Substitutions in a minibinder for an actinomycete protein

The target is a 4'-phosphopantetheinyl transferase N-terminal domain-containing protein from Actinomycetes.

Target sequence: MRGPGTRHASAGGPVSGAPAEAFPSLPATGLGLGVATVSEAGLAPAGPAEAAAAARMPERRRREFLAGRWAARRALRAVGLECGEIPRAGRLPVFPPGRAASISHSAGTAVAVARAPGRDDVPLGCDIELRPLPRRAARLVLRPDEEPLLGGARPWSVTELFSAKEAAWKALYVPDGRRPGSVWDLLARPYGDDLCVAHRADPARAVRVRVRPAGAGVLSLVLGWAGDRPGRAGQCPAEPPSR

Starting binder, the first parent: MDKLREVIELLKMIYPNISRERALKEVQEYYRMVRGDDNYQLTDEQKEKANEIFEELGIDEDDE

Co-folded model of the target and the binder:
Amino acid sequence: MRGPGTRHASAGGPVSGAPAEAFPSLPATGLGLGVATVSEAGLAPAGPAEAAAAARMPERRRREFLAGRWAARRALRAVGLECGEIPRAGRLPVFPPGRAASISHSAGTAVAVARAPGRDDVPLGCDIELRPLPRRAARLVLRPDEEPLLGGARPWSVTELFSAKEAAWKALYVPDGRRPGSVWDLLARPYGDDLCVAHRADPARAVRVRVRPAGAGVLSLVLGWAGDRPGRAGQCPAEPPSR
Amino acid sequence: MDKLREVIELLKMIYPNISRERALKEVQEYYRMVRGDDNYQLTDEQKEKANEIFEELGIDEDDE
């Protein structure tokens, strides 16, 4: 759900092709991407549980909720899975057995990433940020040891780093109570053309995050565990290889 | 409290739908980082001031 800062760009924004096309190799990784907007024709609940949840929401939250569910079903369909309604438990989506997706909203656009059947080893996380962040927001996103990311040969923006950390946060969250906390508890490092992100207390459990332009902002997806083998957890490099 | 207001304004910008509960927690994390004290707790005065700023900025308990 988005607050009063949400723009009306969702109704006419150029998001229909860009997010869906930003990750052309995604099926080979066992992931599917789905996109939906609050302005889509026919936006509706998929069943009575979604209808009941939506009925308790103000109109703007209702459309965001439904767009998120549409994005999730589209992501699942992209990996060959059908999914009916996706109820809530508290604020969390409840997926049928064998289905999982990560959902993100920005400025009237919802995106979701889902994994193929039998790929419980693939971490899920996505984030869309259609409203760029000012540089001064870095104080809420980065610790001093990450400041070099803002410069050098490939300077990362605060928007990119925040988005990457949000995507990683979702992938690194564990239901048994050990949560990453805030994005300050995560450490980002360059990893080829991507970022490698881990919780500072558990650097061996790192994910690779790809960040691509999306409209005026970015879309970030977790592509897998950082490492040299599929499905194996890895560790972020301690320092960029510049020595 | 220039820093407190600035931090809350930035939090609202970063998380447009942030709840008061989450916003207060993020403010506490900021102060822990700045003070170098992982156990720092906001004082009652800081919490009261934060709540005033939340009211001014339209940061509510939860949206329904």

All structures and binding changes described here are computed predictions, not experimental observations.

What is the net effect on binding when the parent becomes the E6A/Y15L/E26D variant? Prediction: a large loss, with no reliable bound pose. In the parent, E6 on the first helix forms a salt bridge with target R139, while loop residue Y15 rests against target F162 and hydrogen-bonds to target E166. Alanine and leucine cannot make those polar bonds, though the blame cannot be divided among the substitutions.

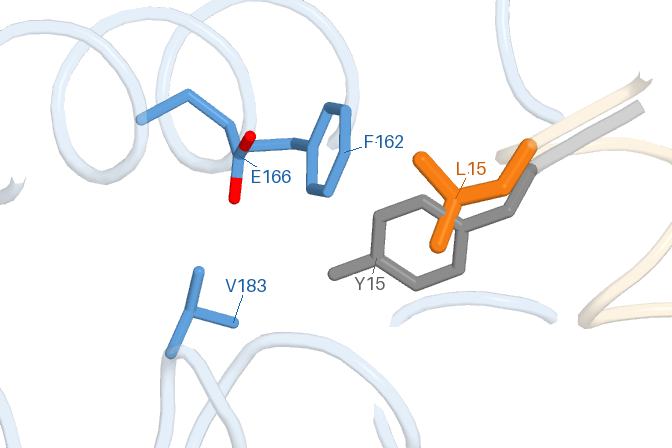
Y15L is shown near target F162, E166 and V183, with the old side chain gray, the new one orange and target residues blue. Dashes in these pictures mark polar contacts in a single prediction; the text counts only contacts that most of the models share.

Does Y15N/E29L/Y30L make the binder bind better? Prediction: no, far worse, and no dependable pose emerges. The parent loses aromatic rings at Y15 and at Y30, which lies on the second helix against target L140 and W184. Smaller side chains probably cover these hydrophobic patches poorly.

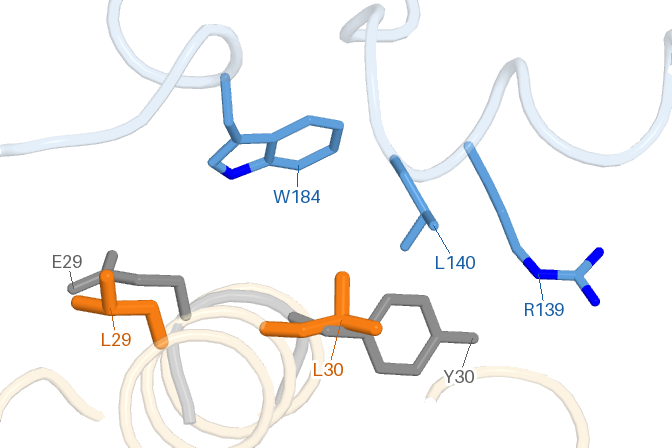
Y30L and E29L are shown with target R139, L140 and W184.

Does K12R/Y15Q/E29L/M33Q render the binder less effective? Prediction: yes, much less, with its placement uncertain. Binder K12 has no lasting contact to lose, but Y15 and M33 lie against target F162 and W184, respectively. Polar glutamine is plausibly a poor partner for either ring.

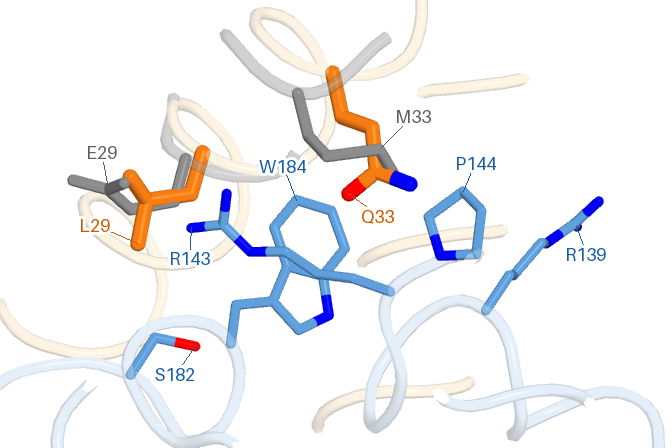
M33Q and E29L are shown with target R139, R143, S182 and W184.

How does E6A/R22M/E29P/E64D affect complex formation? Prediction: it is strongly disfavoured, leaving no trustworthy pose. Alanine removes the charge that binder E6 offers target R139, and proline may disrupt the second helix. The parent's terminal E64 touches target R61 through a backbone hydrogen bond, which need not depend on side-chain length.

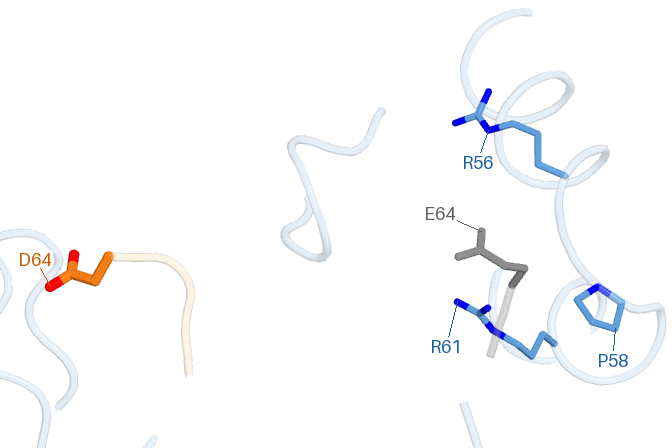
E64D, laid onto the parent's pose, is shown near target R56, P58 and R61.

What is the net effect of V7A/I14T/Y15W on binding? Prediction: a large loss, without a convincing pose. Binder V7 only grazes target L140, but I14 nestles among target L133, A137, L140 and F162, an oily site likely ill-suited to small, polar threonine. Tryptophan keeps position 15 aromatic but changes its shape and lacks the hydroxyl.

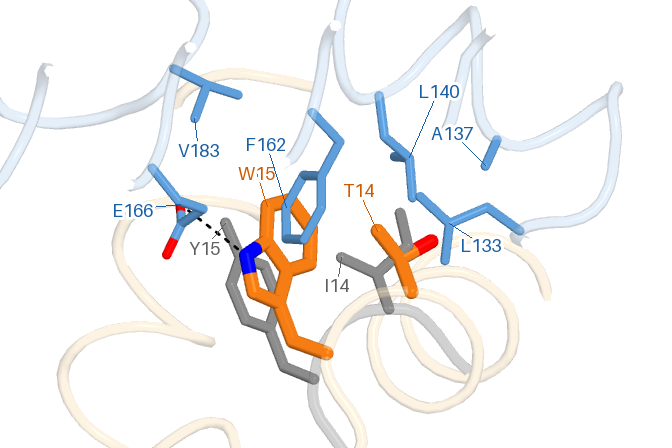
I14T and Y15W are shown with target L133, A137, L140, F162 and E166.

Does E6T improve binding? Prediction: no, it binds worse. The salt bridge from binder E6 to target R139 dwindles to a glancing contact. Threonine is short and neutral, so this lone substitution suggests that glutamate's charge, reach or both matter here.

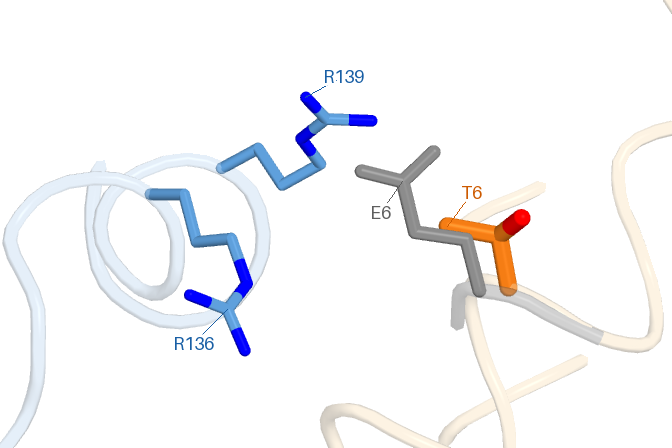
E6T is shown beside target R136 and R139.

Does E6D/L10A/E29K make the binder less effective? Prediction: yes, by a wide margin, and the pose is unresolved. Binder L10 sits against target R136, A137, R139 and L140, a space alanine can hardly fill. Aspartate also shortens the reach of position 6, which may compound the damage.

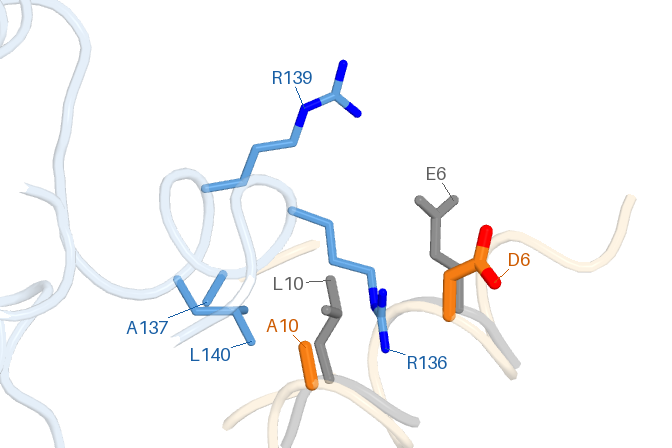
L10A and E6D are shown with target R136, A137, R139 and L140.

What does E29I do to complex formation? Prediction: it is essentially unaffected. Binder E29, on the second helix, lies near the like-charged target D185, whereas isoleucine leans on target W184. The swap looks helpful but brings no clear gain, hinting that the earlier E29L variants suffer mainly from their other substitutions.

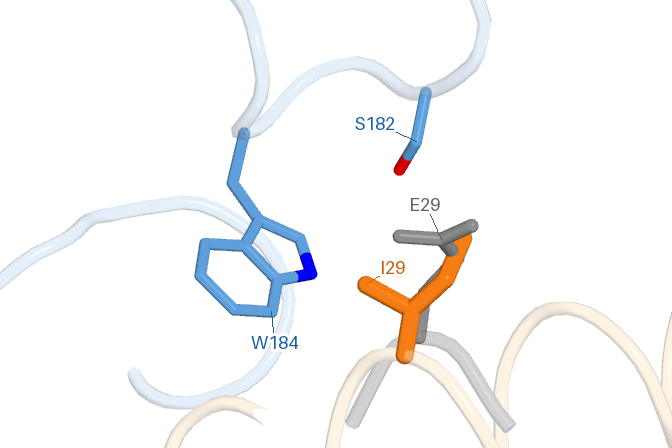
E29I is shown beside target S182 and W184.

What is the net effect on binding of K3F/E26Q/E64D? Prediction: little or none, so the parent stays. Phenylalanine removes the positive charge of binder K3 near target R139 but finds no lasting partner. Q26 only skims target G181, S182 and W184, and D64 trades the bond to target R61 for a brush with target R91.

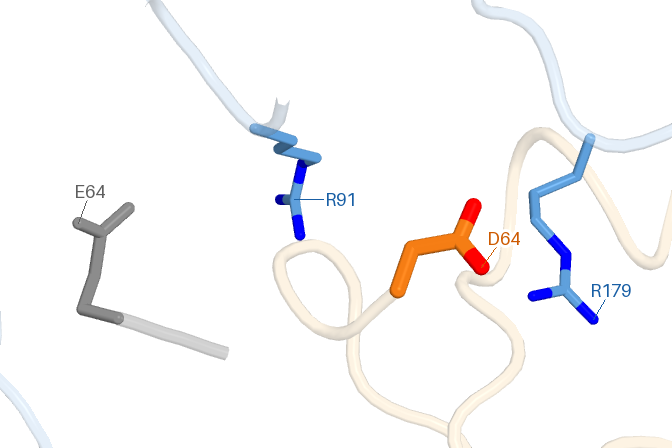
E64D is shown near target R91 and R179, with the old binder laid onto the new pose.

Does K3E make the binder bind better? Prediction: yes, binding goes up, and this variant becomes the parent. Early in the first helix, an acid replaces the lysine beside target R139. Contact is only light, so turning repulsion into attraction is the likely benefit, especially as neutral phenylalanine brings no gain in the previous combination. The improvement comes even though binder Y15 loses its hydrogen bond to target E166.

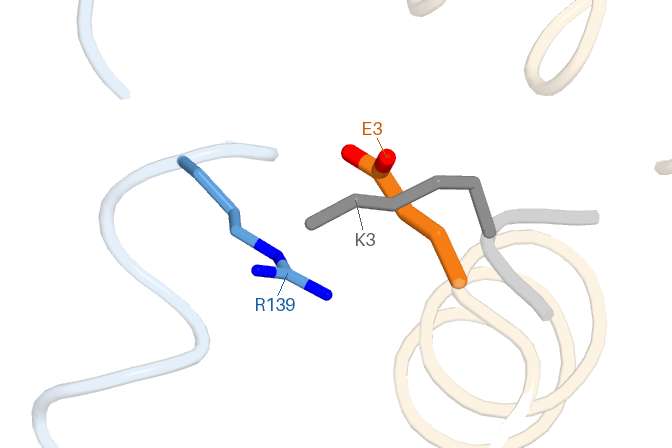
K3E is shown beside target R139.

Does E26Y/M33L/V34E/E64D render the binder less effective? Prediction: no, more effective, and all these substitutions carry forward. Where E26 hardly meets the target, Y26 reaches from the second helix to lie against target L140, S182 and W184 and hydrogen-bond to the L140 backbone. Binder L33 keeps the contact with target W184, E34 adds a salt bridge to target R139, and D64 makes a backbone hydrogen bond with target R91. Elsewhere, binder Y15 regains its bond to target E166, while L11 leaves target L140. Tyrosine is an appealing explanation, but its contribution is not isolated.

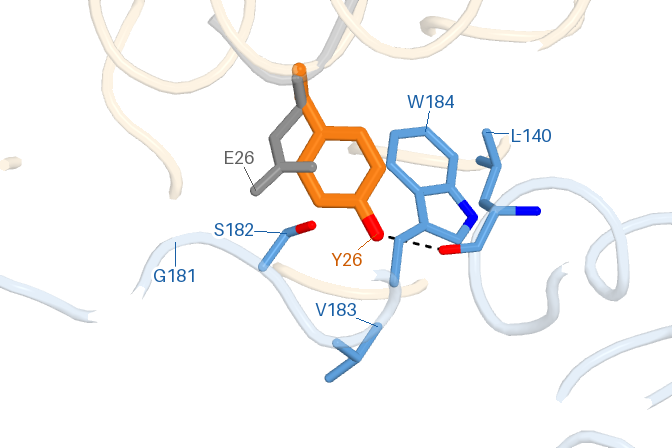
E26Y is shown with target L140, G181, S182, V183 and W184.

How does L10D/Y15F/R22A affect complex formation? Prediction: it is disfavoured. Binder D10 forms salt bridges with target R136 and R139 but gives up leucine's contact with target A137. F15 still meets target F162 but cannot hydrogen-bond to target E166, and position 22 stays uninvolved. The new charge pairs, even with binder L11 back on target L140, apparently fail to repay the lost leucine and hydroxyl.

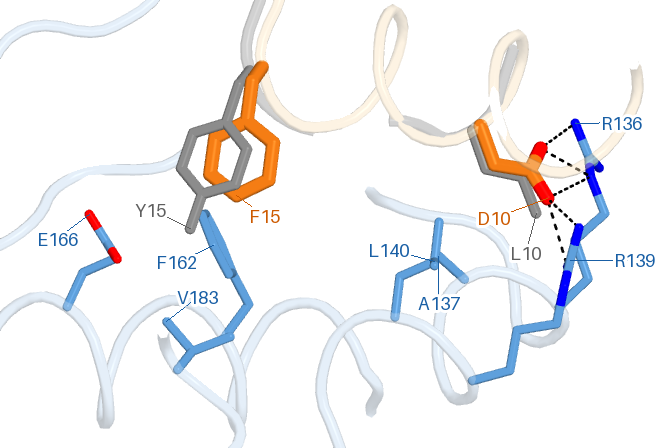
L10D and Y15F are shown with target R136, A137, R139, F162 and E166.

What is the net effect of E6D/L10Q/Y15L/L33D on binding? Prediction: a large loss, with no credible pose. In this parent, E6 pairs with target R136, and aspartate may fall short of it. Binder L10 and L33 turn polar where they face target A137 and W184, and Y15 loses its ring, so several causes are possible.

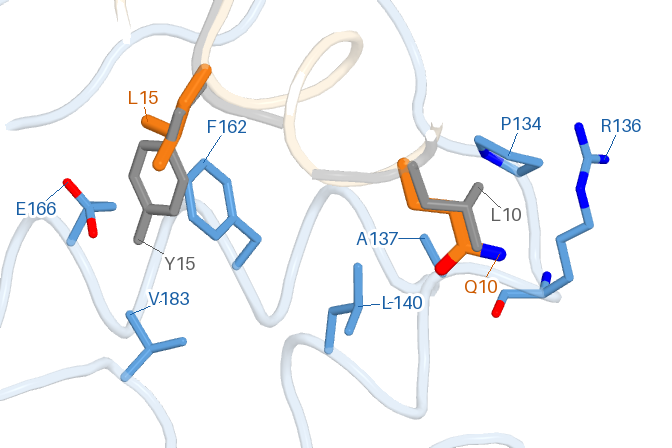
Y15L and L10Q, laid onto the parent's pose, are shown with target R136, A137, F162 and E166.

Does E34D improve binding? Prediction: no, it stays about the same, and E34 is kept. The shorter acid loses the salt bridge to target R139 at no clear cost, suggesting that this bridge contributes little to the earlier gain.

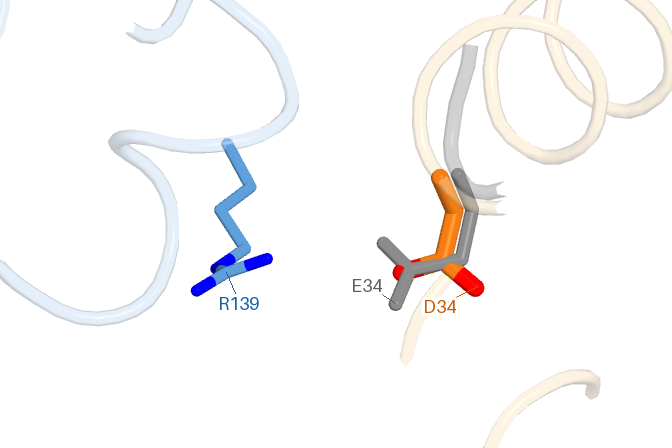
E34D is shown near target R139.

Does I14M/Y30F/D62F make the binder less effective? Prediction: no, more effective, making this the new parent. Binder M14 keeps isoleucine's contacts with target L133, L140 and F162. F30 stays on target L140 and W184 and also meets R139, while F62 finds no steady partner. Binder V7 and L11 now settle against target L140, and L10 against target P134. A snugger hydrophobic fit may explain the gain, though no single substitution can claim it.

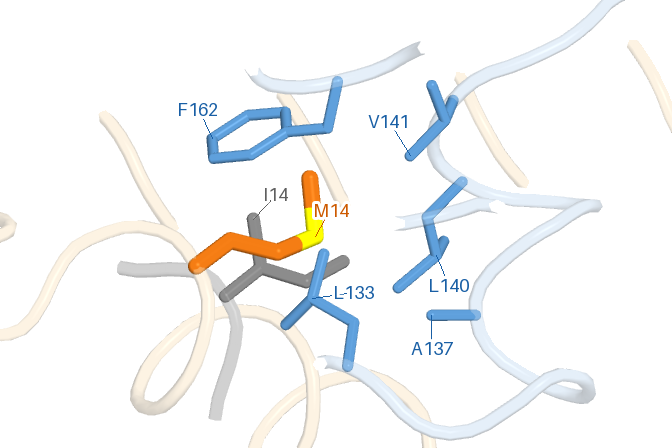
I14M is shown among target L133, A137, L140, V141 and F162.

What does E6D/V7F/P16K/L33D do to complex formation? Prediction: it is strongly disfavoured, and the binder shifts. Binder D6 loses the bridge to target R136, and K16 brings positive charge near target R60. F7 and D33 still touch target L140 and W184, respectively, but with extra bulk in one case and an ill-matched charge in the other. Binder E3 loses the bridge it has by now formed with target R139, and Y26 loses its hydrogen bond and its contact with target W184. New contacts from binder M14 to target A137 and binder R22 to target E166 seem not to compensate.

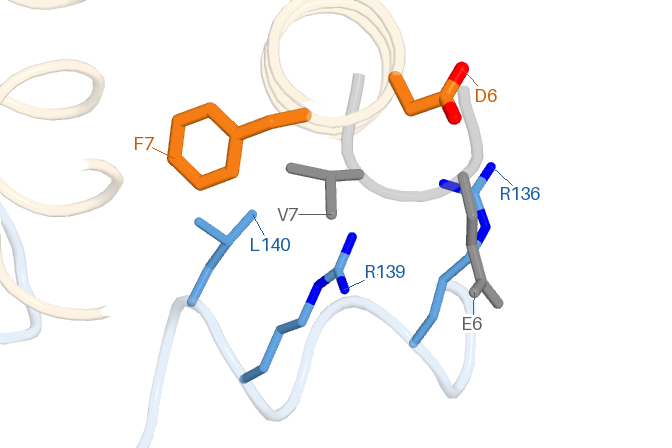
V7F and E6D are shown with target R136, R139 and L140.

The best design overall carries K3E/I14M/E26Y/Y30F/M33L/V34E/D62F/E64D. It is predicted to bind far better than the start, with a confidently modelled interface.

Final sequence: MDELREVIELLKMMYPNISRERALKYVQEFYRLERGDDNYQLTDEQKEKANEIFEELGIDEFDD

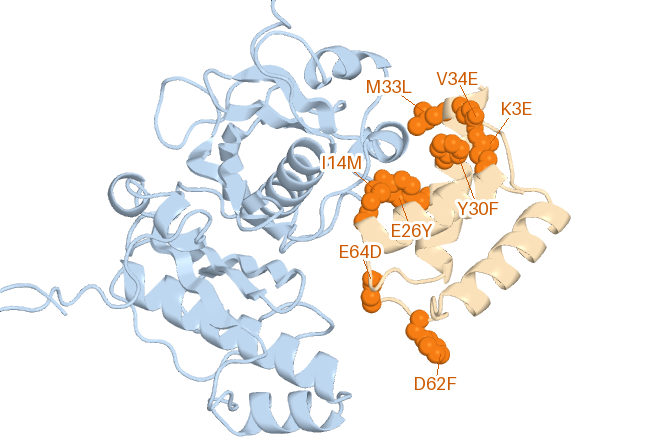
The whole final complex shows the target in pale blue, the binder in pale orange and the side chains that differ from the start as orange spheres.

The predictions favour a hydrophobic binder face edged with acids. Binder V7, L10, L11, M13 and M14 cover the patch formed by target L133, P134, A137, L140 and F162. On the second helix, aromatic Y26 and F30 span target L140 and W184, with L33 also against W184. Tyrosine is preferred at position 15, where it can meet both target F162 and E166. Glutamates at 3 and 6 pair with target R139 and R136, and have support from single substitutions. Positions 29 and 34 appear more tolerant, and the tail holds no steady contact in the final model.

The predictions argue against positive charge at binder position 3 and against shortening or neutralising E6. They also discourage replacing Y15 or putting small or polar side chains at 10, 14 and 33, although that evidence comes only from combined substitutions.